# A nanobody against the bacterial protease Prp

The surface in question on Prp, a bacterial ribosomal processing cysteine protease, runs from the end of a helix through a short loop and into a strand. It mixes charged side chains with hydrophobic ones.

Target sequence: MIRVEITRGRIKVNGHAGAGAKGSDPVCAAVSTLAWTLIYGISEVIGIEVTILREAKGELEAVWKNDNSREELVLVETVCGSLREIAKKNPKRIIMNDECAS

Starting nanobody: EVQLVESGGGLVQPGGSLRLSCAASGRTSRLRVMAWFRQAPGQEREFVAGITLSDGTTLYADSVRGRFTNSRDNSKNTLYLQMNSLRAEDTAVYYCAAVSVILEYGWDKPDNYRYWGQGTLVTVSS

Structure prediction before any mutation:
């Protein structure tokens, strides 16, 4: 079971490893790719400082200061939308909690 | 993009010293953490030393504390690893790694680093 929490300024993924696809599980790979896409987009493309708060093996948590910019909103909403679609197709694998709309 | 190029590896006797360099190029202004990892044959990559680029805070693996020193030049484009009192168990390929996020945890996790160099071989042998 993968648990995904995503809001403006935070993403947490439990039951999954850090910076890349792990093993051959396509659902885990998709979630991991989207999570790091968000982190990379925030940190390297937009330039908002991101802090990684990993707590345990198979967990990823990142936080940043939501600057209320259009760029941050667009990226977060895009990743949220993609994660929702994956969660709908995999209801036994993914539990998603999000507050992306503002 | 960021590219990392390690240099300074070689053959050294036990008790000797080497200084490794990692030259960073490309869009380096957003980098936040740089680190050294090493990998001996048949082993996983293990953390050696890391540095936060904003304030110079360093962290060392217990196995190298007191023997190895991280430092960087004033331009912050080059990371150095001064390795003293080398032992046979320090033999490995040494990798430079970097990432654009601040790591409060997981400095020792290779998966948290986005950019990697090609590695430089250090052999400690008589």
């Amino acid at each position: 079971m993968i648990r995904v929490e995503i809001t403006r300024g935070r993403i947490k993924v439990n039951g999954h490893a850090g910076a890349g696809a792990k093993g051959s599980d396509p659902v885990c790979a998709a979630v991991s790719t989207l999570a790091w896409t968000l982190i990379y987009g925030i940190s390297e493309v937009i330039g908002i400082e991101v802090t990684i708060l990993r707590e345990a093996k198979g967990e990823l948590e990142a936080v940043w200061k939501n600057d209320n910019s259009r760029e941050e909103l667009v990226l977060v909403e895009t990743v949220c939308g993609s994660l929702r679609e994956i969660a709908k197709k995999n209801p036994k694998r993914i539990i998603m909690n999000d507050e992306c709309a503002s | 993009e960021v590219q990392l190029v390690e240099s300074g590896g070689g053959l050294v006797q036990p008790g000797g010293s080497l200084r490794l360099s990692c030259a960073a190029s490309g869009r380096t202004s957003r980098l936040r953490v740089m680190a050294w990892f090493r990998q001996a044959p048949g082993q996983e990559r293990e953390f050696v030393a890391g540095i936060t680029l904003s304030d110079g805070t360093t962290l060392y693996a217990d196995s190298v504390r007191g023997r190895f020193t991280n430092s960087r030049d004033n331009s912050k484009n080059t990371l150095y690893l001064q390795m003293n009192s080398l032992r046979a168990e320090d033999t490995a390929v040494y990798y430079c790694a970097a990432v654009s996020v601040i790591l409060e945890y997981g400095w020792d996790k290779p998966d948290n680093y986005r950019y990697w160099g090609q590695g430089t071989l250090v052999t400690v042998s008589s």

Every structure and outcome here is computed, with designs judged at their predicted interface, and nothing is measured. Residues are numbered sequentially along each chain, not by an antibody scheme. All changes are in the binder, and each mutant is built from and compared with the best design so far. At first that is the starting nanobody, which has no reliable pose on the target.

## The CDR3 loop

Would a mutant with Tyr105→Met, Asp111→Ile and Asn112→Asp be preferred for engaging the target?

Result: No, the starting design is predicted to bind better. These CDR3 changes remove an aromatic ring and shift a negative charge, but neither design docks convincingly, so contacts cannot explain the drop.

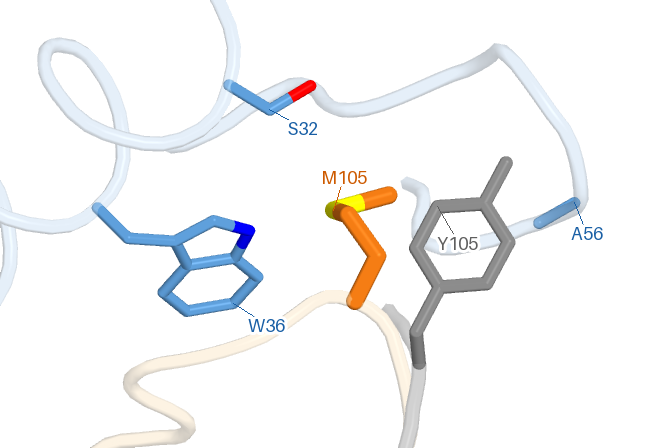
Tyr105→Met near target Ser32, Trp36 and Ala56, with the old binder laid onto the new pose, the old side chain gray, the new one orange and target residues blue. These views use one predicted model apiece and draw its polar contacts as dashes; only those that persist from model to model count as bonds in the text.

Do Ile102→Ser, Glu104→Lys and Tyr115→Asp leave binding unchanged?

Result: No, predicted binding goes down. CDR3 loses hydrophobic side chains and has a charge reversed. Again there is no dependable pose to interpret.

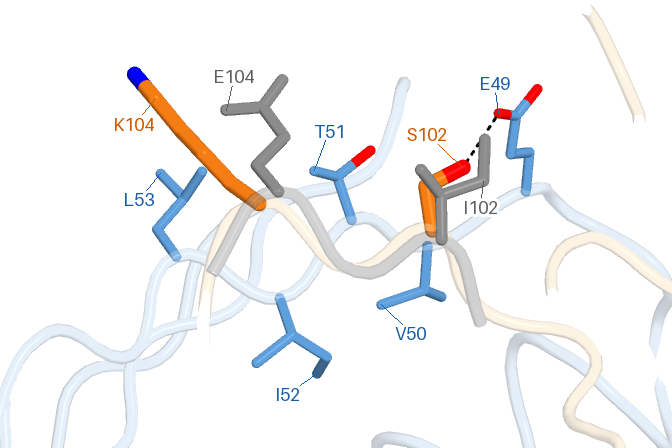
Ile102→Ser and Glu104→Lys beside target residues Glu49 to Leu53.

## CDR1 alongside CDR3

Which binds more strongly, the Arg30→Tyr mutant or the starting design?

Result: The mutant is predicted to be stronger, and it becomes the best design so far. A credible pose emerges, with Tyr30 of CDR1 resting against target Glu44 on the helix. The ring may suit this surface better than a flexible arginine. In CDR3, Ile102 and Glu104 form backbone hydrogen bonds along the target's Val50 to Ile52 stretch.

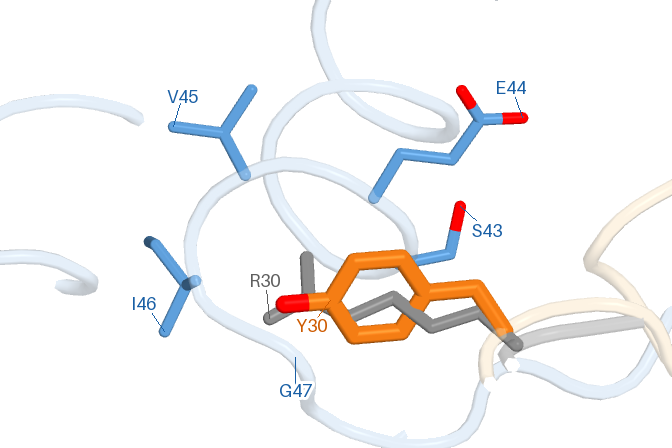
Arg30→Tyr beside target residues Ser43 to Gly47.

Is the version with Arg32→Lys, Ile102→Leu, Tyr105→Leu and Arg114→Thr a better binder?

Result: No, it is predicted to be poorer, and its pose is uncertain. Before the changes, Arg32 and Arg114 form salt bridges with target Glu49 and Glu44, Ile102 lies against target Glu49 and Thr51, and Tyr105 covers target Leu53 and Arg54. Altering any of these could be responsible.

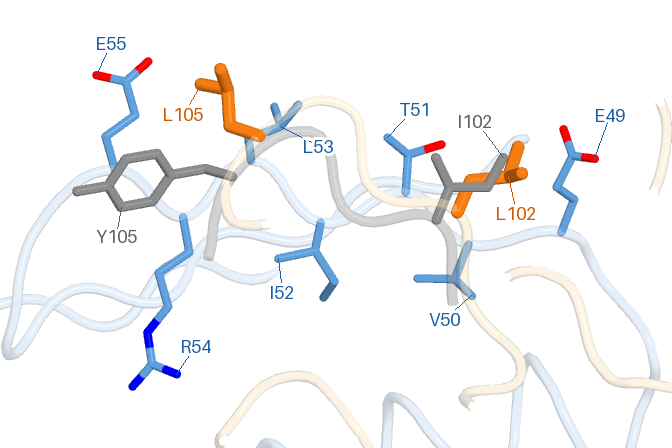
Ile102→Leu and Tyr105→Leu along target residues Glu49 to Glu55.

Would Tyr30→Asn, Val101→Leu and Glu104→Trp hurt how the binder sticks?

Result: Yes, they are predicted to hurt badly, leaving no reliable pose. The ring against target Glu44 is gone. Larger side chains also replace Val101, which touches target Val50 and Ile52, and Glu104, which touches target Thr51, so crowding may contribute.

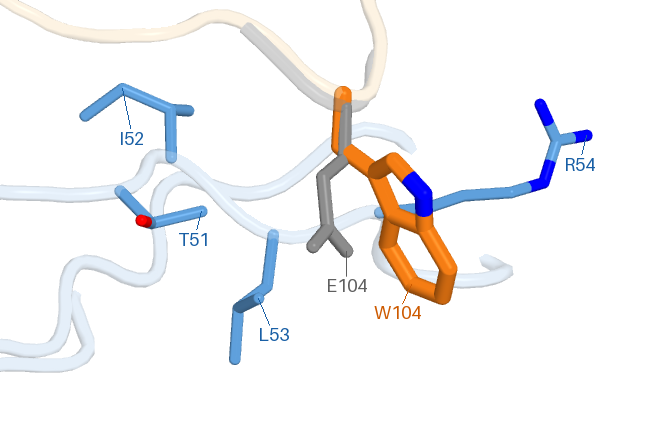
Glu104→Trp near target Thr51 to Arg54, with the mutant laid onto the earlier design's pose.

## CDR3 along the strand and helix

Is there reason to worry that Tyr105→Glu might wreck binding?

Result: No, it seems to leave predicted binding alone, and it is not kept. Glu105 still touches target Arg54 but gives up the tyrosine's contact with target Leu53, while binder Asn112 comes to rest on target Glu55. The ring appears dispensable here.

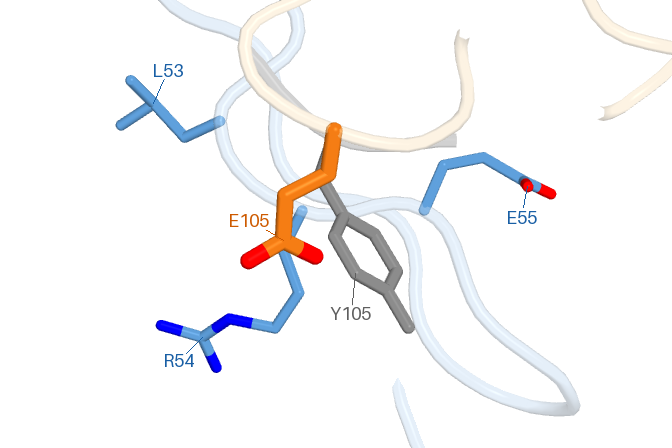
Tyr105→Glu beside target Leu53, Arg54 and Glu55.

Would the mutant with Ser100→Asn, Leu103→Arg and Glu104→Ala be preferred?

Result: Yes, it is predicted to bind far better, and all three changes carry forward. Arg103 packs against target Ile52 as leucine does, and adds a salt bridge to target Glu55. Asn100 keeps the hydrogen bond to target Glu44, though not the one to Ser43. Ala104 loses contact with target Thr51 but retains the backbone bond to Ile52, which needs no particular side chain.

Elsewhere, Tyr30 gains hydrogen bonds to the backbone of target Val45 and Ile46, while Arg32 loses its salt bridge to target Glu49. Better charge matching is a plausible reason for the gain, but no single change can be credited.

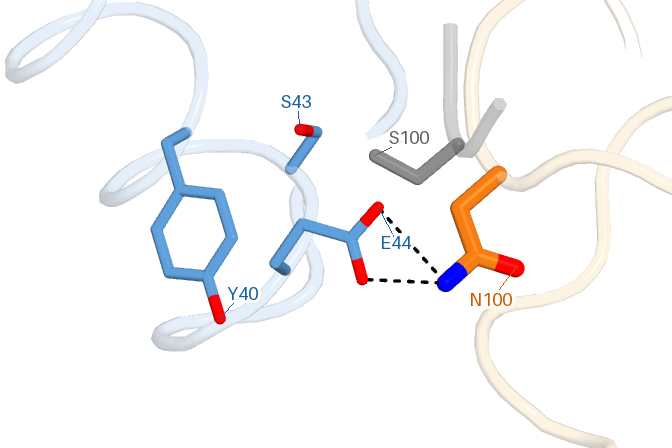
Ser100→Asn beside target Tyr40, Ser43 and Glu44.

## The helix end and the adjoining loop

Do Tyr30→Arg, Thr52→Ile, Asn100→Ser and Val101→Tyr leave binding unchanged?

Result: No, predicted binding falls sharply, and the contacts do not show why. Arg30 still bonds to the backbone at the target's helix end, Ser100 still bonds to target Glu44, and Tyr101 extends its reach to target Trp36 and Val50. Binder position 52, in CDR2, stays out of steady contact. Added contacts need not mean a better fit.

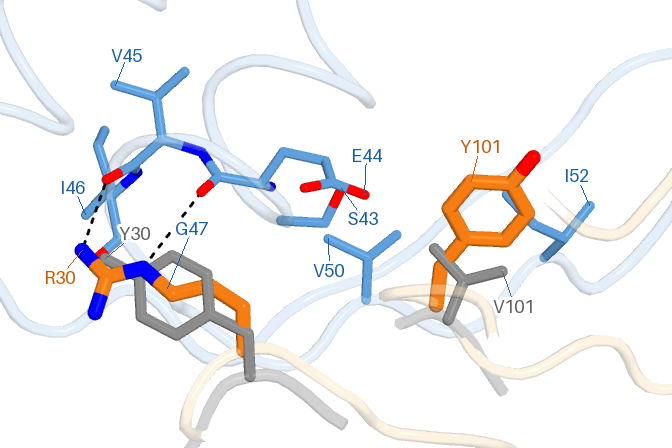
Tyr30→Arg and Val101→Tyr with target Ser43 to Gly47, Val50 and Ile52.

How does a mutant with Tyr30→Phe, Asn100→Ser, Arg103→Gly and Arg114→Lys rank?

Result: The best design so far is predicted to bind much more strongly, and the mutant has no trustworthy pose. Phenylalanine lacks the hydroxyl for bonding to the target backbone, and glycine cannot pair with target Glu55. Both partners of target Glu44 at positions 100 and 114 change too, so the blame cannot be assigned.

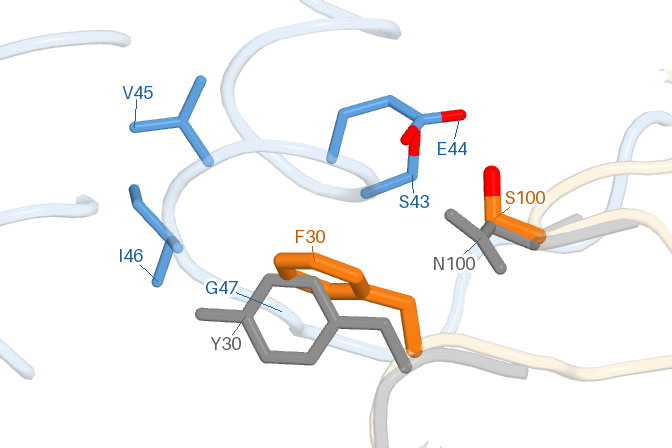
Tyr30→Phe and Asn100→Ser near target Ser43 to Gly47, with the mutant laid onto the earlier design's pose.

Is the Arg32→Met version a better binder?

Result: No, it is predicted to be far poorer, with no settled pose. Arg32 of CDR1 hydrogen-bonds to the backbone of target Gly47 and lies against Glu49 in the target's loop. Methionine is long but has neither the donor groups nor the positive charge, which suggests that this polar tip matters.

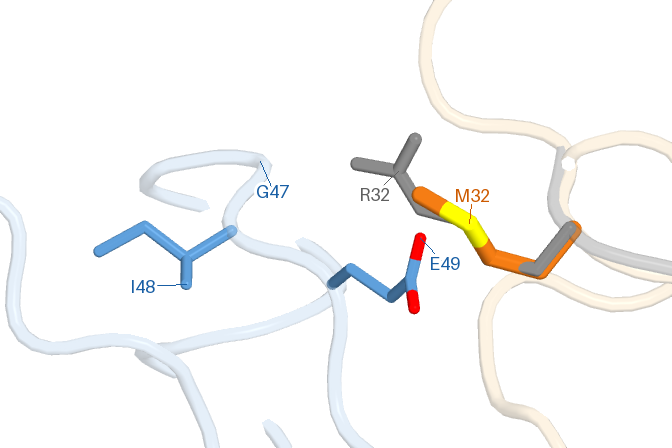
Arg32→Met beside target Gly47, Ile48 and Glu49.

## Contacts across the three CDRs

Would Ser54→Ala, Asn100→Gln, Ile102→Val and Ala104→Asn hurt binding?

Result: Yes, the predicted harm is large, and the pose becomes unreliable. Alanine cannot make the hydrogen bond from Ser54 of CDR2 to target Glu49. Glutamine lengthens the side chain facing target Glu44, and the other changes resize residues whose backbone pairs with the target strand. Even modest substitutions may add up.

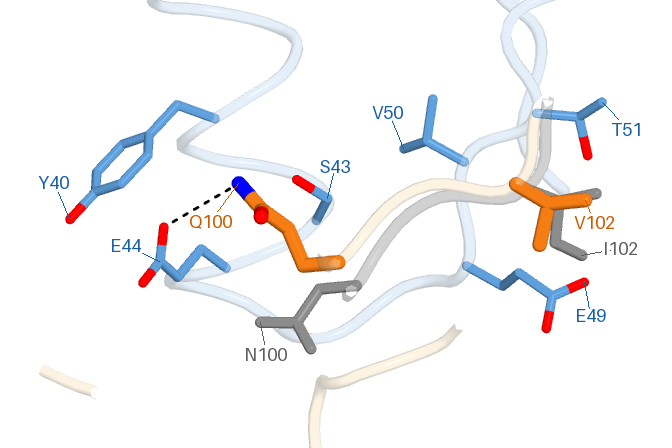
Ile102→Val and Asn100→Gln with target Tyr40, Ser43, Glu44 and Glu49 to Thr51.

Should we worry about Tyr30→Met, Ser54→Tyr, Asn100→Arg and Arg103→Tyr?

Result: Yes, binding is predicted to worsen greatly, and no clear pose remains. The changes replace the binder's polar links to the target's helix end and to its Glu44, Glu49 and Glu55 all at once. Any benefit from placing arginine near target Glu44 is not enough to compensate.

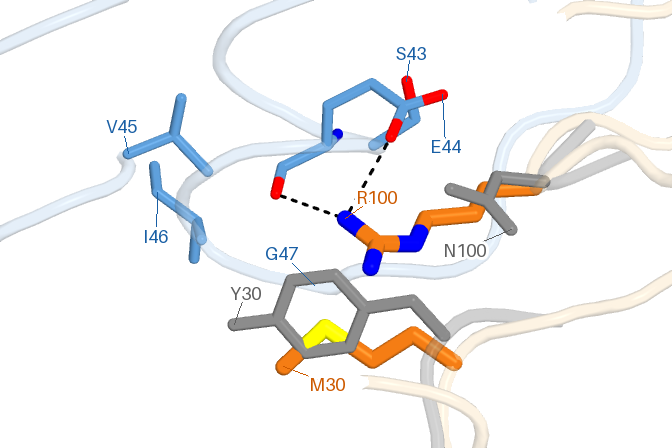
Tyr30→Met and Asn100→Arg beside target Ser43 to Gly47.

Would the mutant with Thr52→Ile, Leu53→Val, Asp55→Ser and Tyr105→Glu be preferred?

Result: Yes, it is predicted to bind better, and all four changes are kept. Tyr105 only grazes target Leu53, whereas Glu105 forms a salt bridge with target Arg54. The three CDR2 positions make no steady target contact before or after. The salt bridge is a tempting explanation, but Tyr105→Glu alone is neutral in the earlier background, so the gain may depend on the reworked CDR3 or on indirect effects from CDR2.

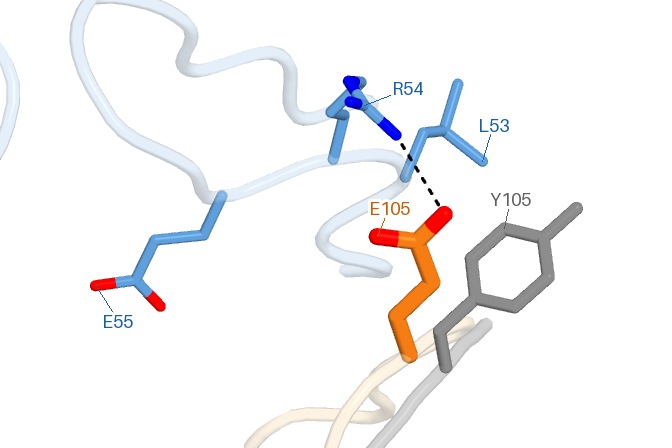
Tyr105→Glu beside target Leu53, Arg54 and Glu55.

## Around target Glu44 and Gly47

Do Arg27→Phe, Tyr30→Asp and Tyr115→Leu leave binding unchanged?

Result: No, predicted binding drops steeply. Asp30 only brushes target Gly47, giving up tyrosine's packing and its hydrogen bonds to the target backbone. A short, acidic side chain probably suits the neighborhood of target Glu44 poorly. Positions 27 and 115 also lose their faint contacts with the helix.

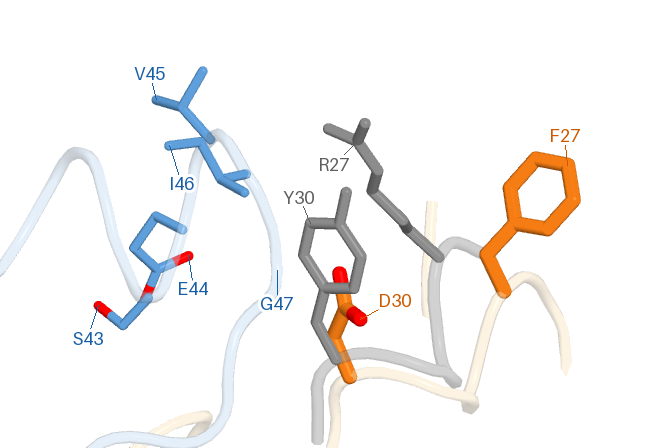
Tyr30→Asp and Arg27→Phe beside target Ser43 to Gly47.

Which is stronger, the best design so far or a mutant with Tyr30→Arg, Asn100→Ser and Arg103→Leu?

Result: The best design so far is predicted to be much stronger. These changes restore starting residues. Arg30 and Ser100 still hydrogen-bond to the helix, but Arg30 does not pack against target Ile46 as tyrosine does. Leu103 cannot bridge to target Glu55 and hardly reaches Ile52, and Ser54 loses its bond to target Glu49. New helix bonds from Arg27 and Tyr115 apparently do not make up for this.

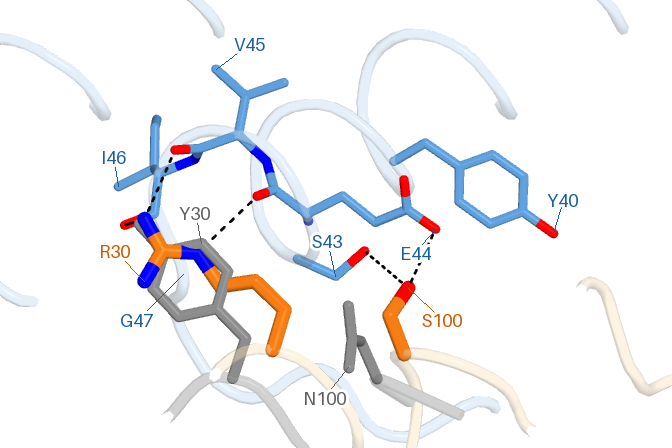
Tyr30→Arg and Asn100→Ser with target Tyr40 and Ser43 to Gly47.

Is the Asn100→Tyr version a better binder?

Result: No, it is predicted to be poorer. Tyrosine still lies against target Glu44 but loses asparagine's hydrogen bond to it, suggesting that packing alone serves this position less well.

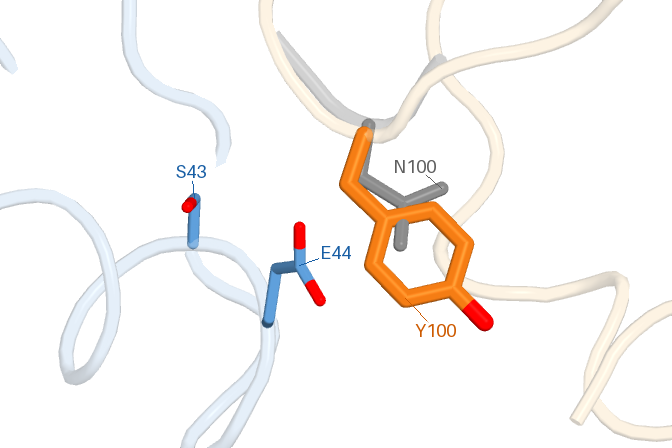
Asn100→Tyr beside target Ser43 and Glu44.

Would Arg32→Ile hurt how the binder sticks?

Result: Yes, it is predicted to hurt a great deal. Isoleucine keeps touching target Glu49 but cannot bond to the backbone of target Gly47. Nearby Tyr30 also loses its packing on target Glu44 and its bonds to Val45 and Ile46, so Arg32 may help hold CDR1 in place.

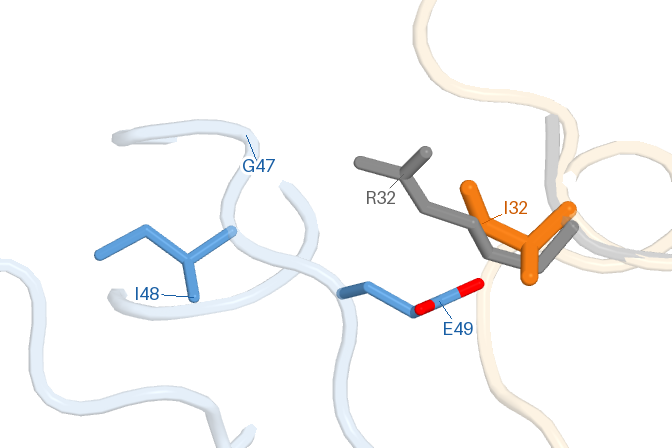
Arg32→Ile beside target Gly47, Ile48 and Glu49.

Is there reason to worry about Asn100→Asp?

Result: Yes, binding is predicted to worsen severely, with no dependable pose. Aspartate is nearly the same shape as asparagine but trades a hydrogen-bond donor for a negative charge, which probably repels target Glu44.

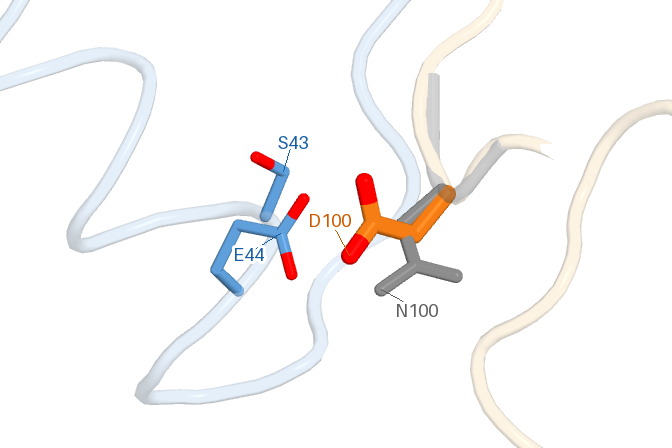
Asn100→Asp near target Ser43 and Glu44, with the mutant laid onto the earlier design's pose.

## What this surface asks of a binder

The best design overall carries Arg30→Tyr, Thr52→Ile, Leu53→Val, Asp55→Ser, Ser100→Asn, Leu103→Arg, Glu104→Ala and Tyr105→Glu. It is predicted to bind far better than the starting nanobody, and its interface is modelled with confidence.

Final sequence: EVQLVESGGGLVQPGGSLRLSCAASGRTSYLRVMAWFRQAPGQEREFVAGIIVSSGTTLYADSVRGRFTNSRDNSKNTLYLQMNSLRAEDTAVYYCAAVNVIRAEGWDKPDNYRYWGQGTLVTVSS

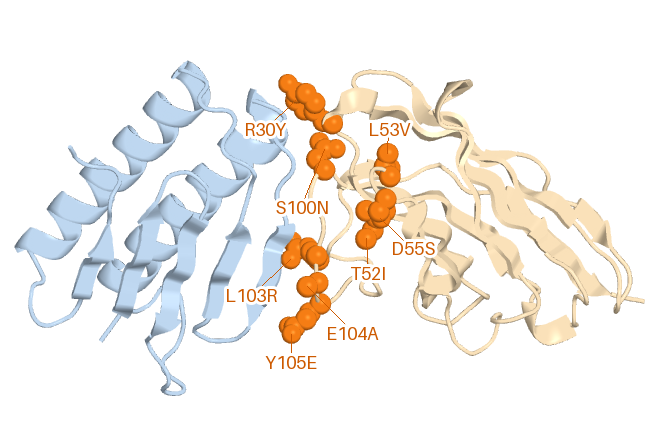
The whole final complex, with the target pale blue, the binder pale orange and side chains that differ from the start as orange spheres.

At the target's helix end and loop, the predictions favor side chains that both pack and donate hydrogen bonds. Binder Tyr30 bonds to the backbone of target Val45 and Ile46, Arg32 to that of target Gly47, and the compact, neutral Asn100 to target Glu44. Each has support from a single-change mutant. Binder Ser54 adds a bond to target Glu49.

Along the strand, they favor backbone pairing through binder Ile102 and Ala104, hydrophobic contact between Val101 and target Ile52, and opposite charges, with Arg103 facing target Glu55 and Glu105 facing target Arg54. These preferences are less certain, since they rest on grouped changes.

The predictions argue against hydrophobic replacements for binder Arg32, giving up Tyr30, and a bulky ring or a negative charge at binder position 100, next to target Glu44.